Antibody mutations against a Cro/Cl family transcriptional regulator from Advenella

The site on this Advenella Cro/Cl family transcriptional regulator posed a problem of mixed chemistry. Acidic and basic side chains lay among leucines on helices and an adjoining loop, so an antibody Fv had to cover hydrophobic surface while accommodating both charges. All structures and rankings here came from predictions of the interface, and no affinity was measured.

Target sequence: MKKKNPRIEESLNAAAKAVGNQARLAELLDVSSSAIWQWKQSEVPPEHCPEIEKLTGIRCENLNSTVDWSYLRGTEPNK

Starting Fv: VH: EVQLVESGGGLVQPGGSLRLSCAASGFNIEEYRIHWVRQAPGKGLEWVAYIKLLSGKSSYADSVKGRFTISADTSKNTAYLQMNSLRAEDTAVYYCARLRKYSSNGSNYWGQGTLVTVSS VL: DIQMTQSPSSLSASVGDRVTITCRASQSIDNLLAWYQQKPGKAPKLLIYSASSLASGVPSRFSGSRSGTDFTLTISSLQPEDFATYYCQQLYSSLVTFGQGTKVEIK

Structure prediction before any mutation:
Amino acid sequence: MKKKNPRIEESLNAAAKAVGNQARLAELLDVSSSAIWQWKQSEVPPEHCPEIEKLTGIRCENLNSTVDWSYLRGTEPNK
Amino acid sequence: EVQLVESGGGLVQPGGSLRLSCAASGFNIEEYRIHWVRQAPGKGLEWVAYIKLLSGKSSYADSVKGRFTISADTSKNTAYLQMNSLRAEDTAVYYCARLRKYSSNGSNYWGQGTLVTVSS
Amino acid sequence: DIQMTQSPSSLSASVGDRVTITCRASQSIDNLLAWYQQKPGKAPKLLIYSASSLASGVPSRFSGSRSGTDFTLTISSLQPEDFATYYCQQLYSSLVTFGQGTKVEIK
């Protein structure tokens, strides 16, 4: 079983708080409520990371560790 | 209160172009999927396209791919449907709608529709 | 594409009748199916979402159910305002589709 990354869960909790609550986050992303819970146990899917960043300011790097997000940063390195 | 108002319909000859507008109020279109659905006279509902503005992703029915383009201007809270190379079978009332895949409150919102007639 | 086969295409019924309309999906769509009511000259109105959940303000005589890829809209006791055309819609795929519609007419 792959070890859970606690930074992702912390970041998703922060994202949920930024929009109000977890149910509101699921609504804005148009995903099932169970999807958010599943992401806390693994990784946020790459297609949803930029959406969450746009809504909340939470950086994609803190939501998914498997993708190189430098293309979103222009000349800046990953944060 | 949520409202969607379509405009831009009219009479056009085959091969012509029209641009439909869907002006939204009472909500931010960046937070929702905006759909176009059409209904030919005496016929059923046919989905045309949507845009999910949060991601910028869009999807089109096969019958309109390559001819229609959905877009939005978030500063005007308005979605658009650019219709090119129009055909007689595109004649319909065109609705814009705020629909959700995973509805949390059981509400959808539709405009009143705008008529597009493609005829020589 | 996911095909939504709706039946019947029309039916005649009397006030008080139990009415059943079905949609069959050509593949699994989970519970991502909606039912709409439409009256002439009006936009569609949402009745049921997520296969079985009643939309806001919709009378409890309307219900939806699912068995695999078969979905059913039931009106338990038809009222005069229920004479309309009904459509199912799948929202599972990015290529959204409607059933062809069922016209419910007064007998």
């Amino acid at each position: 079983m792959k070890k859970k990354n606690p930074r992702i869960e912390e970041s998703l909790n922060a994202a949920a708080k930024a929009v109000g609550n977890q149910a509101r986050l699921a609504e804005l992303l148009d995903v099932s409520s169970s999807a958010i819970w599943q992401w806390k146990q693994s990784e946020v899917p790459p297609e949803h990371c930029p959406e969450i960043e746009k809504l909340t300011g939470i950086r994609c790097e803190n939501l998914n560790s498997t993708v190189d997000w430098s293309y979103l940063r222009g000349t800046e390195p990953n944060k | 209160e949520v409202q969607l108002v379509e405009s831009g319909g009219g009479l056009v000859q085959p091969g012509g172009s029209l641009r439909l507008s869907c002006a939204a109020s009472g909500f931010n279109i960046e937070e929702y999927r905006i759909h176009w659905v059409r209904q030919a006279p005496g016929k059923g509902l046919e989905w045309v396209a949507y845009i999910k503005l949060l991601s910028g992703k869009s999807s089109y029915a096969d019958s309109v791919k390559g001819r229609f383009t959905i877009s939005a201007d978030t500063s005007k809270n308005t979605a658009y449907l650019q219709m090119n190379s129009l055909r007689a079978e595109d004649t319909a009332v065109y609705y814009c709608a705020r629909l959700r895949k995973y509805s949390s409150n059981g509400s959808n919102y539709w405009g009143q529709g705008t008529l597009v007639t493609v005829s020589s | 594409d996911i095909q939504m086969t709706q039946s019947p295409s029309s039916l005649s019924a009397s006030v008080g009748d139990r009415v059943t309309i079905t949609c069959r999906a050509s593949q699994s769509i989970d519970n991502l199916l909606a039912w709409y009511q439409q009256k002439p000259g009006k936009a569609p109105k949402l009745l049921i979402y997520s296969a079985s959940s009643l939309a806001s303000g919709v009378p409890s005589r309307f219900s939806g159910s699912r068995s695999g890829t078969d979905f059913t809209l039931t009106i338990s006791s038809l009222q005069p305002e229920d004479f309309a055309t009904y459509y199912c819609q799948q929202l599972y795929s990015s290529l959204v589709t409607f059933g062809q519609g069922t016209k419910v007419e007064i007998k």

Numbering ran sequentially along each chain, rather than by an antibody scheme. The target presented Arg24, Glu27, Leu28, Leu29, Glu51, Lys54 and Leu55 on helices, and Asp30, Val31 and Ser32 on the loop. Heavy-chain Glu31, Arg33 and Lys52 formed salt bridges with target Arg24, Asp30 and Glu51, respectively. Each step was compared with the template, the best design so far, which was initially the starting Fv.

Step 1, heavy-chain Arg100Tyr/Lys101Val, scored far below the template. In CDR-H3, Arg100 had hydrogen-bonded to the backbone of target Glu27, and the backbone of Lys101 to target Asp30. The variant could not be placed reliably. Removing both positive charges beside these acids may have been costly.

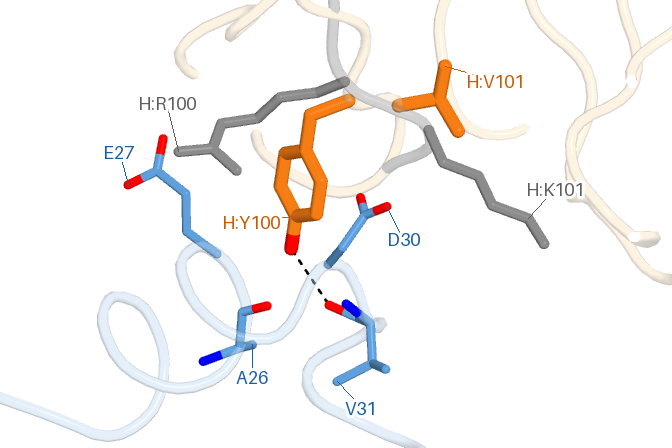
Heavy-chain Arg100Tyr/Lys101Val near target Glu27 and Asp30, with old side chains gray, new ones orange and target residues blue. The close-ups each come from a single predicted structure, whose polar contacts are dashed; the text goes by what most predictions agree on, which may be fewer bonds.

In step 2, heavy-chain Leu54Val/Tyr102His was predicted to bind more weakly. Leu54, in CDR-H2, had rested against target Leu29, Glu51, Lys54 and Leu55, whereas the shorter valine reached only Lys54 and Leu55. His102 kept tyrosine's backbone hydrogen bond to target Asp30 and its packing along Asp30, Val31 and Ser32. Lost reach at position 54 seemed the likelier cause.

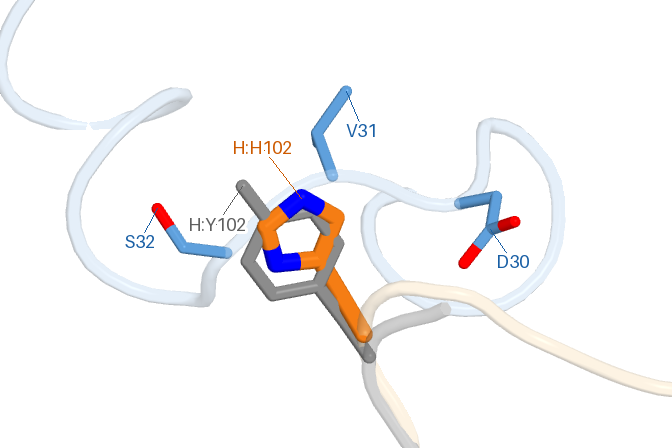
Heavy-chain Tyr102His beside target Asp30, Val31 and Ser32.

Heavy-chain Ser55His/Lys101Asp, step 3, ranked far worse. Ser55 had lain against target Glu51, and Lys101 beside target Asp30. With no dependable model of the complex, crowding by histidine and repulsion between the aspartates both remained possible explanations.

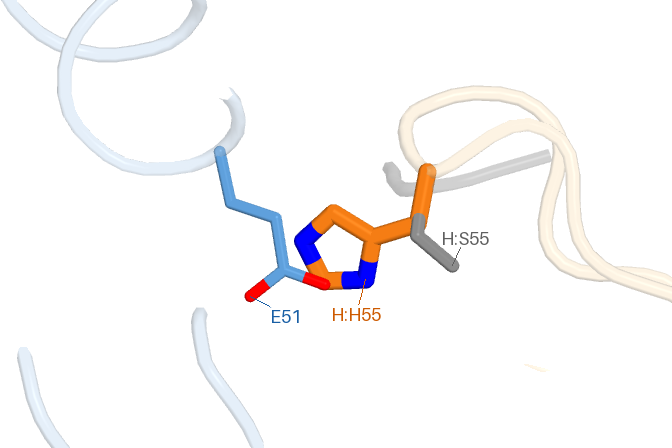
Heavy-chain Ser55His near target Glu51, overlaid on the template's pose.

Step 4 brought heavy-chain Leu54Met/Lys101Arg, which was expected to hurt binding. Methionine retained target Glu51, Lys54 and Leu55 but missed Leu29. Arg101 preserved the charge and backbone hydrogen bond, and added packing against target Asp30. Flexible methionine may have fitted less snugly than leucine, though neither mutation was tested alone.

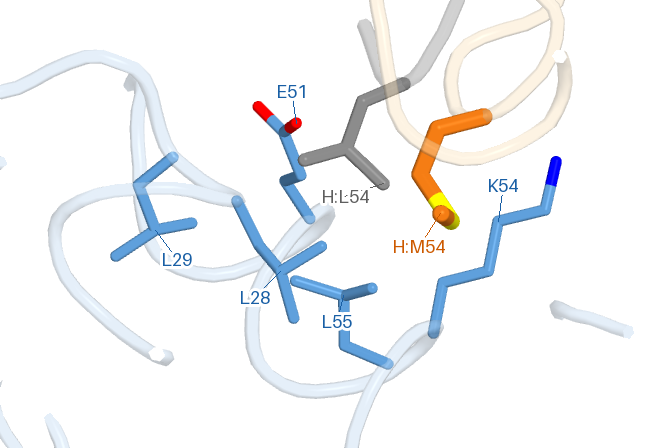
Heavy-chain Leu54Met among target Leu28, Leu29, Glu51, Lys54 and Leu55.

Heavy-chain Leu54Met/Tyr102His/Ser104Val scored far below the template in step 5. Leu54 and Tyr102 had supplied packing, while Ser104 had only grazed target Glu27. No trustworthy arrangement emerged, so the contacts could not explain the size of the drop.

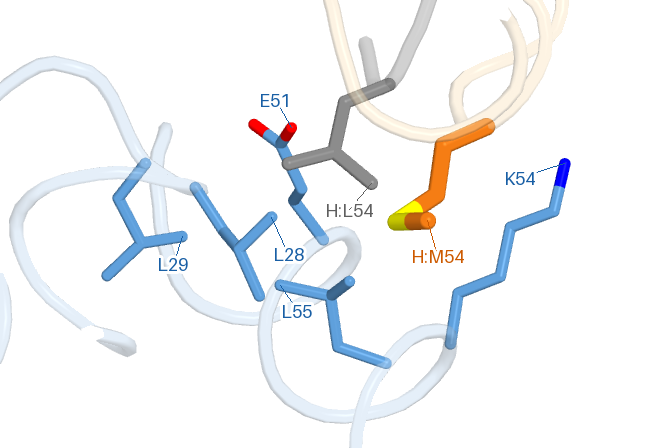
Heavy-chain Leu54Met with target Leu29, Glu51, Lys54 and Leu55.

Step 6, heavy-chain Leu54Phe/Arg100Lys, was predicted to bind more weakly. Lys100 kept the hydrogen bond to the target Glu27 backbone and gained a salt bridge with Asp30. Phenylalanine, however, touched only target Glu51 and Leu55. Heavy-chain Lys52 also shifted its hydrogen bond from the backbone of target Leu29 to that of Leu28, and heavy-chain Ser55 left target Glu51. The ring may have displaced CDR-H2, outweighing the new salt bridge.

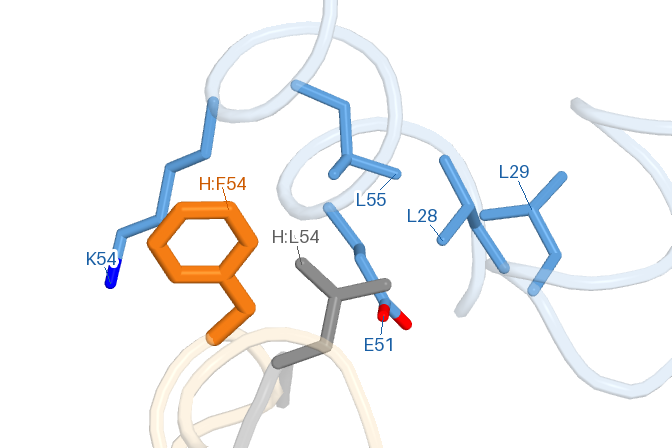
Heavy-chain Leu54Phe among target Leu28, Leu29, Glu51, Lys54 and Leu55.

In step 7, heavy-chain Leu54Tyr/Arg100Gln ranked far worse. The mutations put another aromatic ring on the target's Leu29 and Leu55 patch and removed the charge beside target Glu27. The binding geometry was too uncertain to interpret, although a poorly fitting ring would have agreed with step 6.

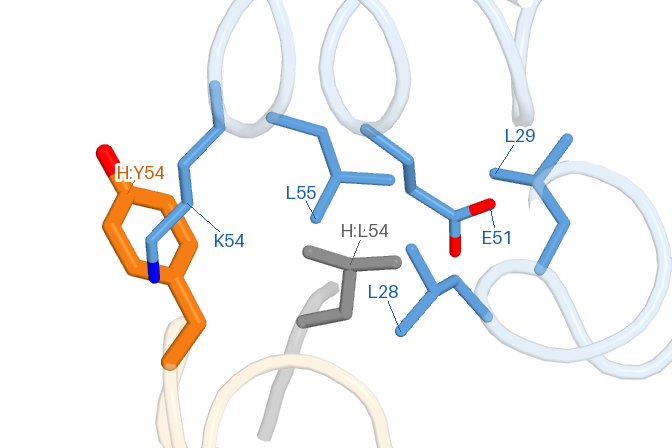
Heavy-chain Leu54Tyr near target Leu29, Glu51 and Leu55, overlaid on the template's pose.

Heavy-chain Leu54Asp/Arg100Asn, step 8, was expected to hurt binding severely. Again the complex had no reliable placement. Aspartate would have brought a negative charge against the target's leucines and Glu51, and asparagine may have been too short to reach the target Glu27 backbone.

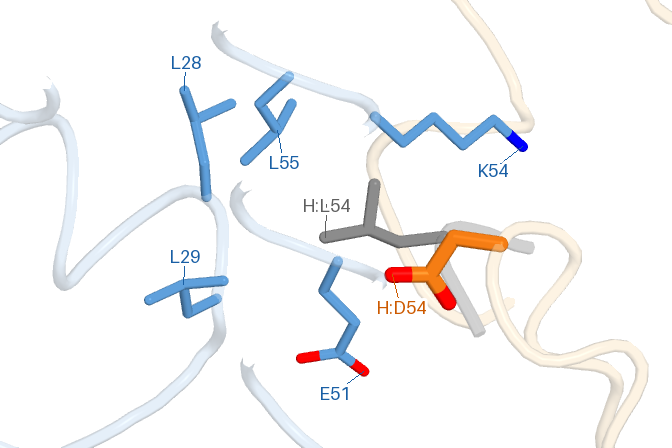
Heavy-chain Leu54Asp near target Leu29, Glu51 and Leu55, overlaid on the template's pose.

Step 9, heavy-chain Glu31Leu/Arg100Gln/Tyr102His, scored about level with the template, which was retained. In CDR-H1, Leu31 still lay against target Leu28 but could not form the salt bridge with Arg24. Gln100 kept the hydrogen bond to the target Glu27 backbone, moved its packing from Glu27 to Asp30, and no longer held a positive charge near target Arg24. His102 reproduced tyrosine's contacts.

Elsewhere, heavy-chain Tyr32 gained packing against target Glu27, and the heavy-chain Leu54 backbone hydrogen-bonded to target Lys54. Heavy-chain Lys52 and Ser55 changed as in step 6. Gains and losses apparently cancelled.

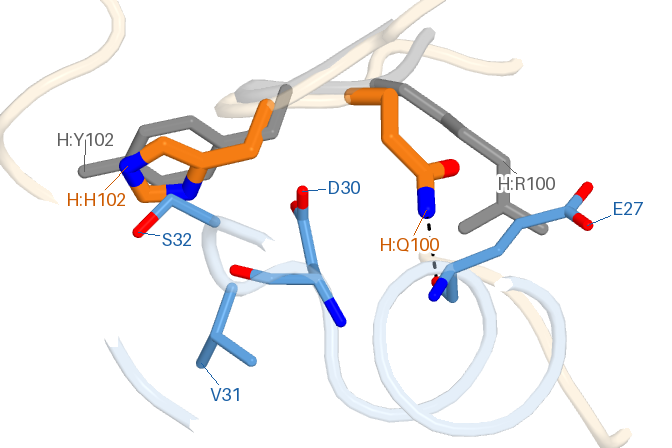
Heavy-chain Arg100Gln/Tyr102His beside target Glu27, Asp30, Val31 and Ser32.

In step 10, heavy-chain Arg100Gln/Tyr102His was predicted to bind more tightly, and it became the template. Gln100, His102 and heavy-chain Tyr32 made the contacts just described, while heavy-chain Lys52 and Ser55 kept their original partners. Relief of repulsion from target Arg24 was a plausible reason, though the two mutations shared the credit. Step 9 differed only by Glu31Leu, so that comparison favored glutamate, probably for its salt bridge.

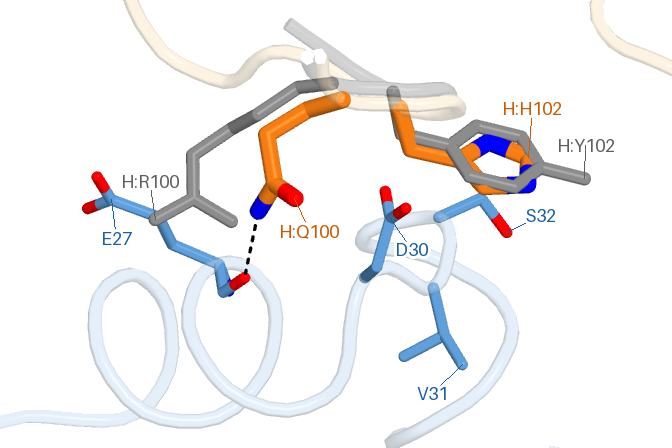
Heavy-chain Arg100Gln/Tyr102His with target Glu27, Asp30, Val31 and Ser32.

Heavy-chain Tyr32Asn/Ser104Arg, step 11, ranked worse than the new template. Tyr32 had hydrogen-bonded to target Arg24 and Glu27 and leaned against Glu27 and Leu28, whereas the smaller asparagine made no lasting contact. Arg104, like serine, only brushed target Glu27, and heavy-chain Gln100 lost its hydrogen bond there. Tyrosine may therefore have supported its neighbor as well as holding the helix.

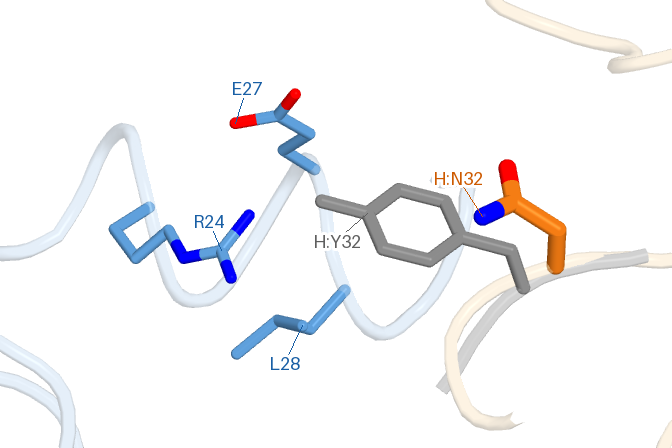
Heavy-chain Tyr32Asn near target Arg24, Glu27 and Leu28.

Step 12, heavy-chain Glu31Gly/Ser104Ala, scored below the template. Glycine gave up the salt bridge with target Arg24 and most of the contact with Leu28. Alanine lost serine's marginal contact with target Glu27. The larger loss of interactions pointed to position 31.

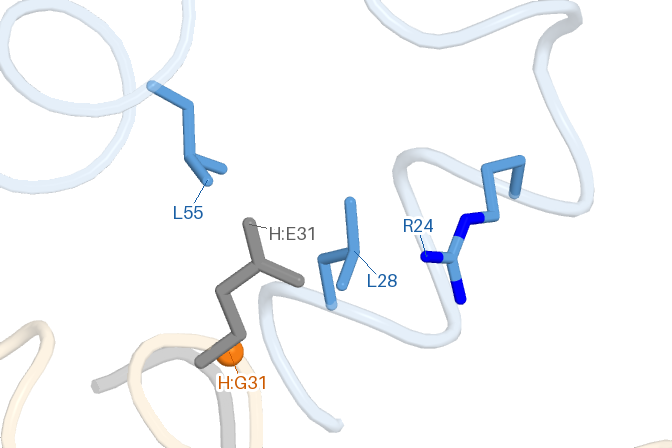
Heavy-chain Glu31Gly near target Arg24, Leu28 and Leu55.

Step 13 combined heavy-chain Ser103Val/Ser104His with light-chain Val96Asn and was expected to help binding, so all three were carried forward. Where Ser104 had hardly reached the target, histidine settled against Ala26 and Glu27 and hydrogen-bonded to the Val31 backbone. Its flat, polar ring seemed suited to doing both. Heavy-chain position 103 and light-chain position 96 had no persistent target contact before or after. His104 was thus the likeliest contributor, but indirect effects of the others remained possible.

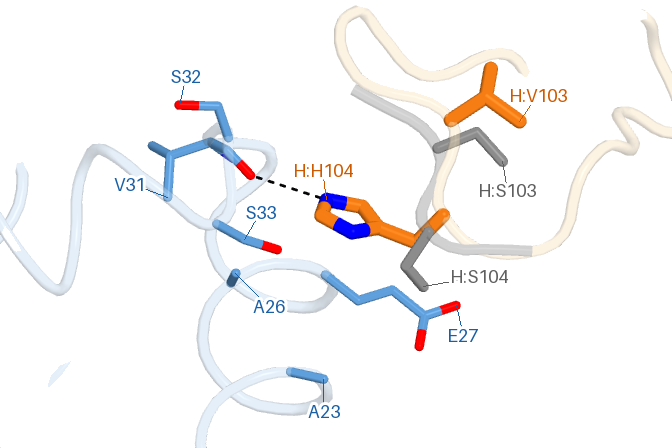
Heavy-chain Ser103Val/Ser104His near target Ala26, Glu27, Val31 and Ser32.

In step 14, heavy-chain Glu31Leu with light-chain Leu32Asp was predicted to bind more weakly. Leu31 kept contact with target Leu28 but again forfeited the Arg24 salt bridge, and heavy-chain Lys52 lost its hydrogen bond to the target Leu29 backbone. Neither light-chain residue engaged the target steadily. The result agreed with the earlier preference for glutamate.

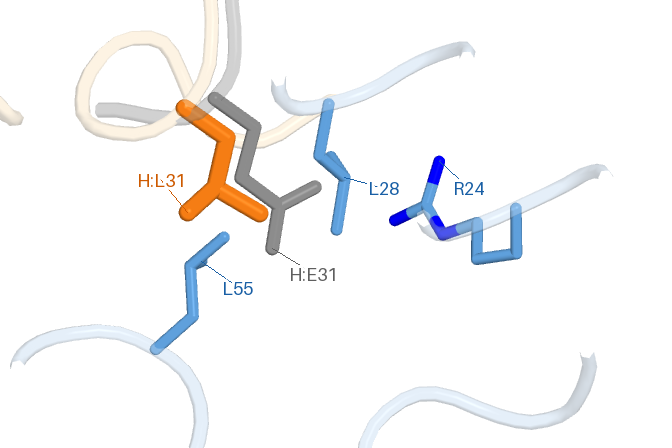
Heavy-chain Glu31Leu near target Arg24, Leu28 and Leu55.

Heavy-chain Lys52Tyr/Leu54Tyr/His102Tyr, step 15, ranked far worse. Lys52 had linked target Glu51 to the Leu29 backbone, Leu54 had covered target Glu51, Lys54 and Leu55, and His102 had lain along the target loop. The variant found no credible placement. Because the starting Fv had accommodated Tyr102, suspicion fell on the lost charge and added bulk in CDR-H2.

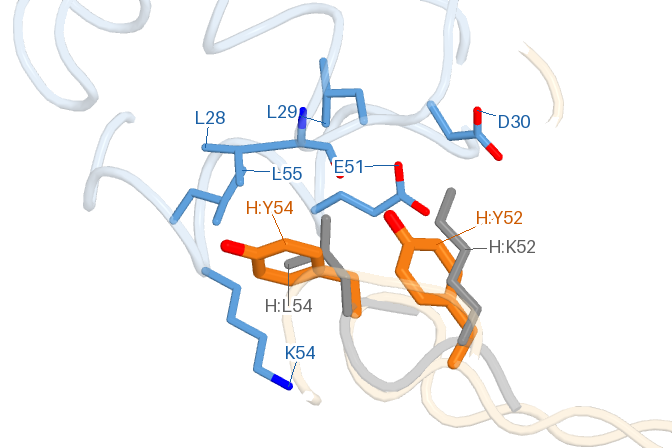
Heavy-chain Lys52Tyr/Leu54Tyr near target Leu29, Glu51, Lys54 and Leu55, overlaid on the template's pose.

The best design was the step 13 template, carrying heavy-chain Arg100Gln/Tyr102His/Ser103Val/Ser104His and light-chain Val96Asn. It scored far above the starting Fv, with moderate confidence in its predicted interface.

Final Fv: VH: EVQLVESGGGLVQPGGSLRLSCAASGFNIEEYRIHWVRQAPGKGLEWVAYIKLLSGKSSYADSVKGRFTISADTSKNTAYLQMNSLRAEDTAVYYCARLQKHVHNGSNYWGQGTLVTVSS VL: DIQMTQSPSSLSASVGDRVTITCRASQSIDNLLAWYQQKPGKAPKLLIYSASSLASGVPSRFSGSRSGTDFTLTISSLQPEDFATYYCQQLYSSLNTFGQGTKVEIK

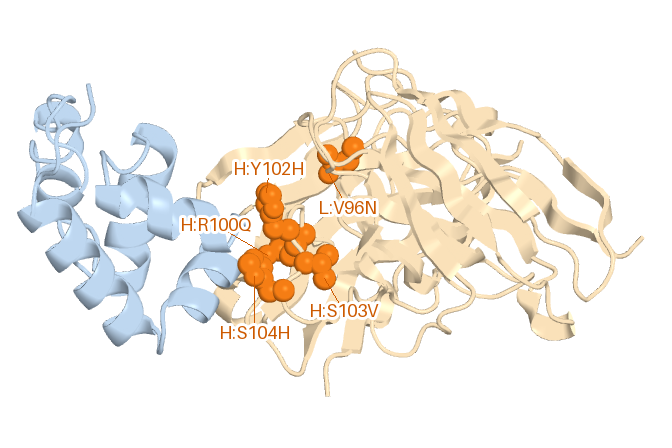
The final complex, with the target pale blue, the binder pale orange and side chains differing from the start as orange spheres.

Against this target, the predictions favored an interface carried by the heavy chain. The target's Arg24 helix suited an acid at heavy-chain position 31 and a large, hydrogen-bonding tyrosine at 32. Target Asp30 and Glu51 were matched by basic heavy-chain Arg33, which was never varied, and Lys52. The patch around target Lys54 and Leu55 suited a branched, medium-sized leucine at heavy-chain 54, beside a small Ser55. In CDR-H3, the favored combination was neutral Gln100 reaching the target Glu27 backbone, Lys101 beside target Asp30, a ring at 102 along the target loop, and His104 spanning target Ala26, Glu27 and Val31.

The predictions argued against removing the acid at heavy-chain 31, shrinking Tyr32, or losing the positive charge at 52 or 101. Every variant that replaced heavy-chain Leu54 ranked worse, and those with tyrosine or aspartate far worse. Because mutations came in groups, most of these preferences remained inferences about individual residues.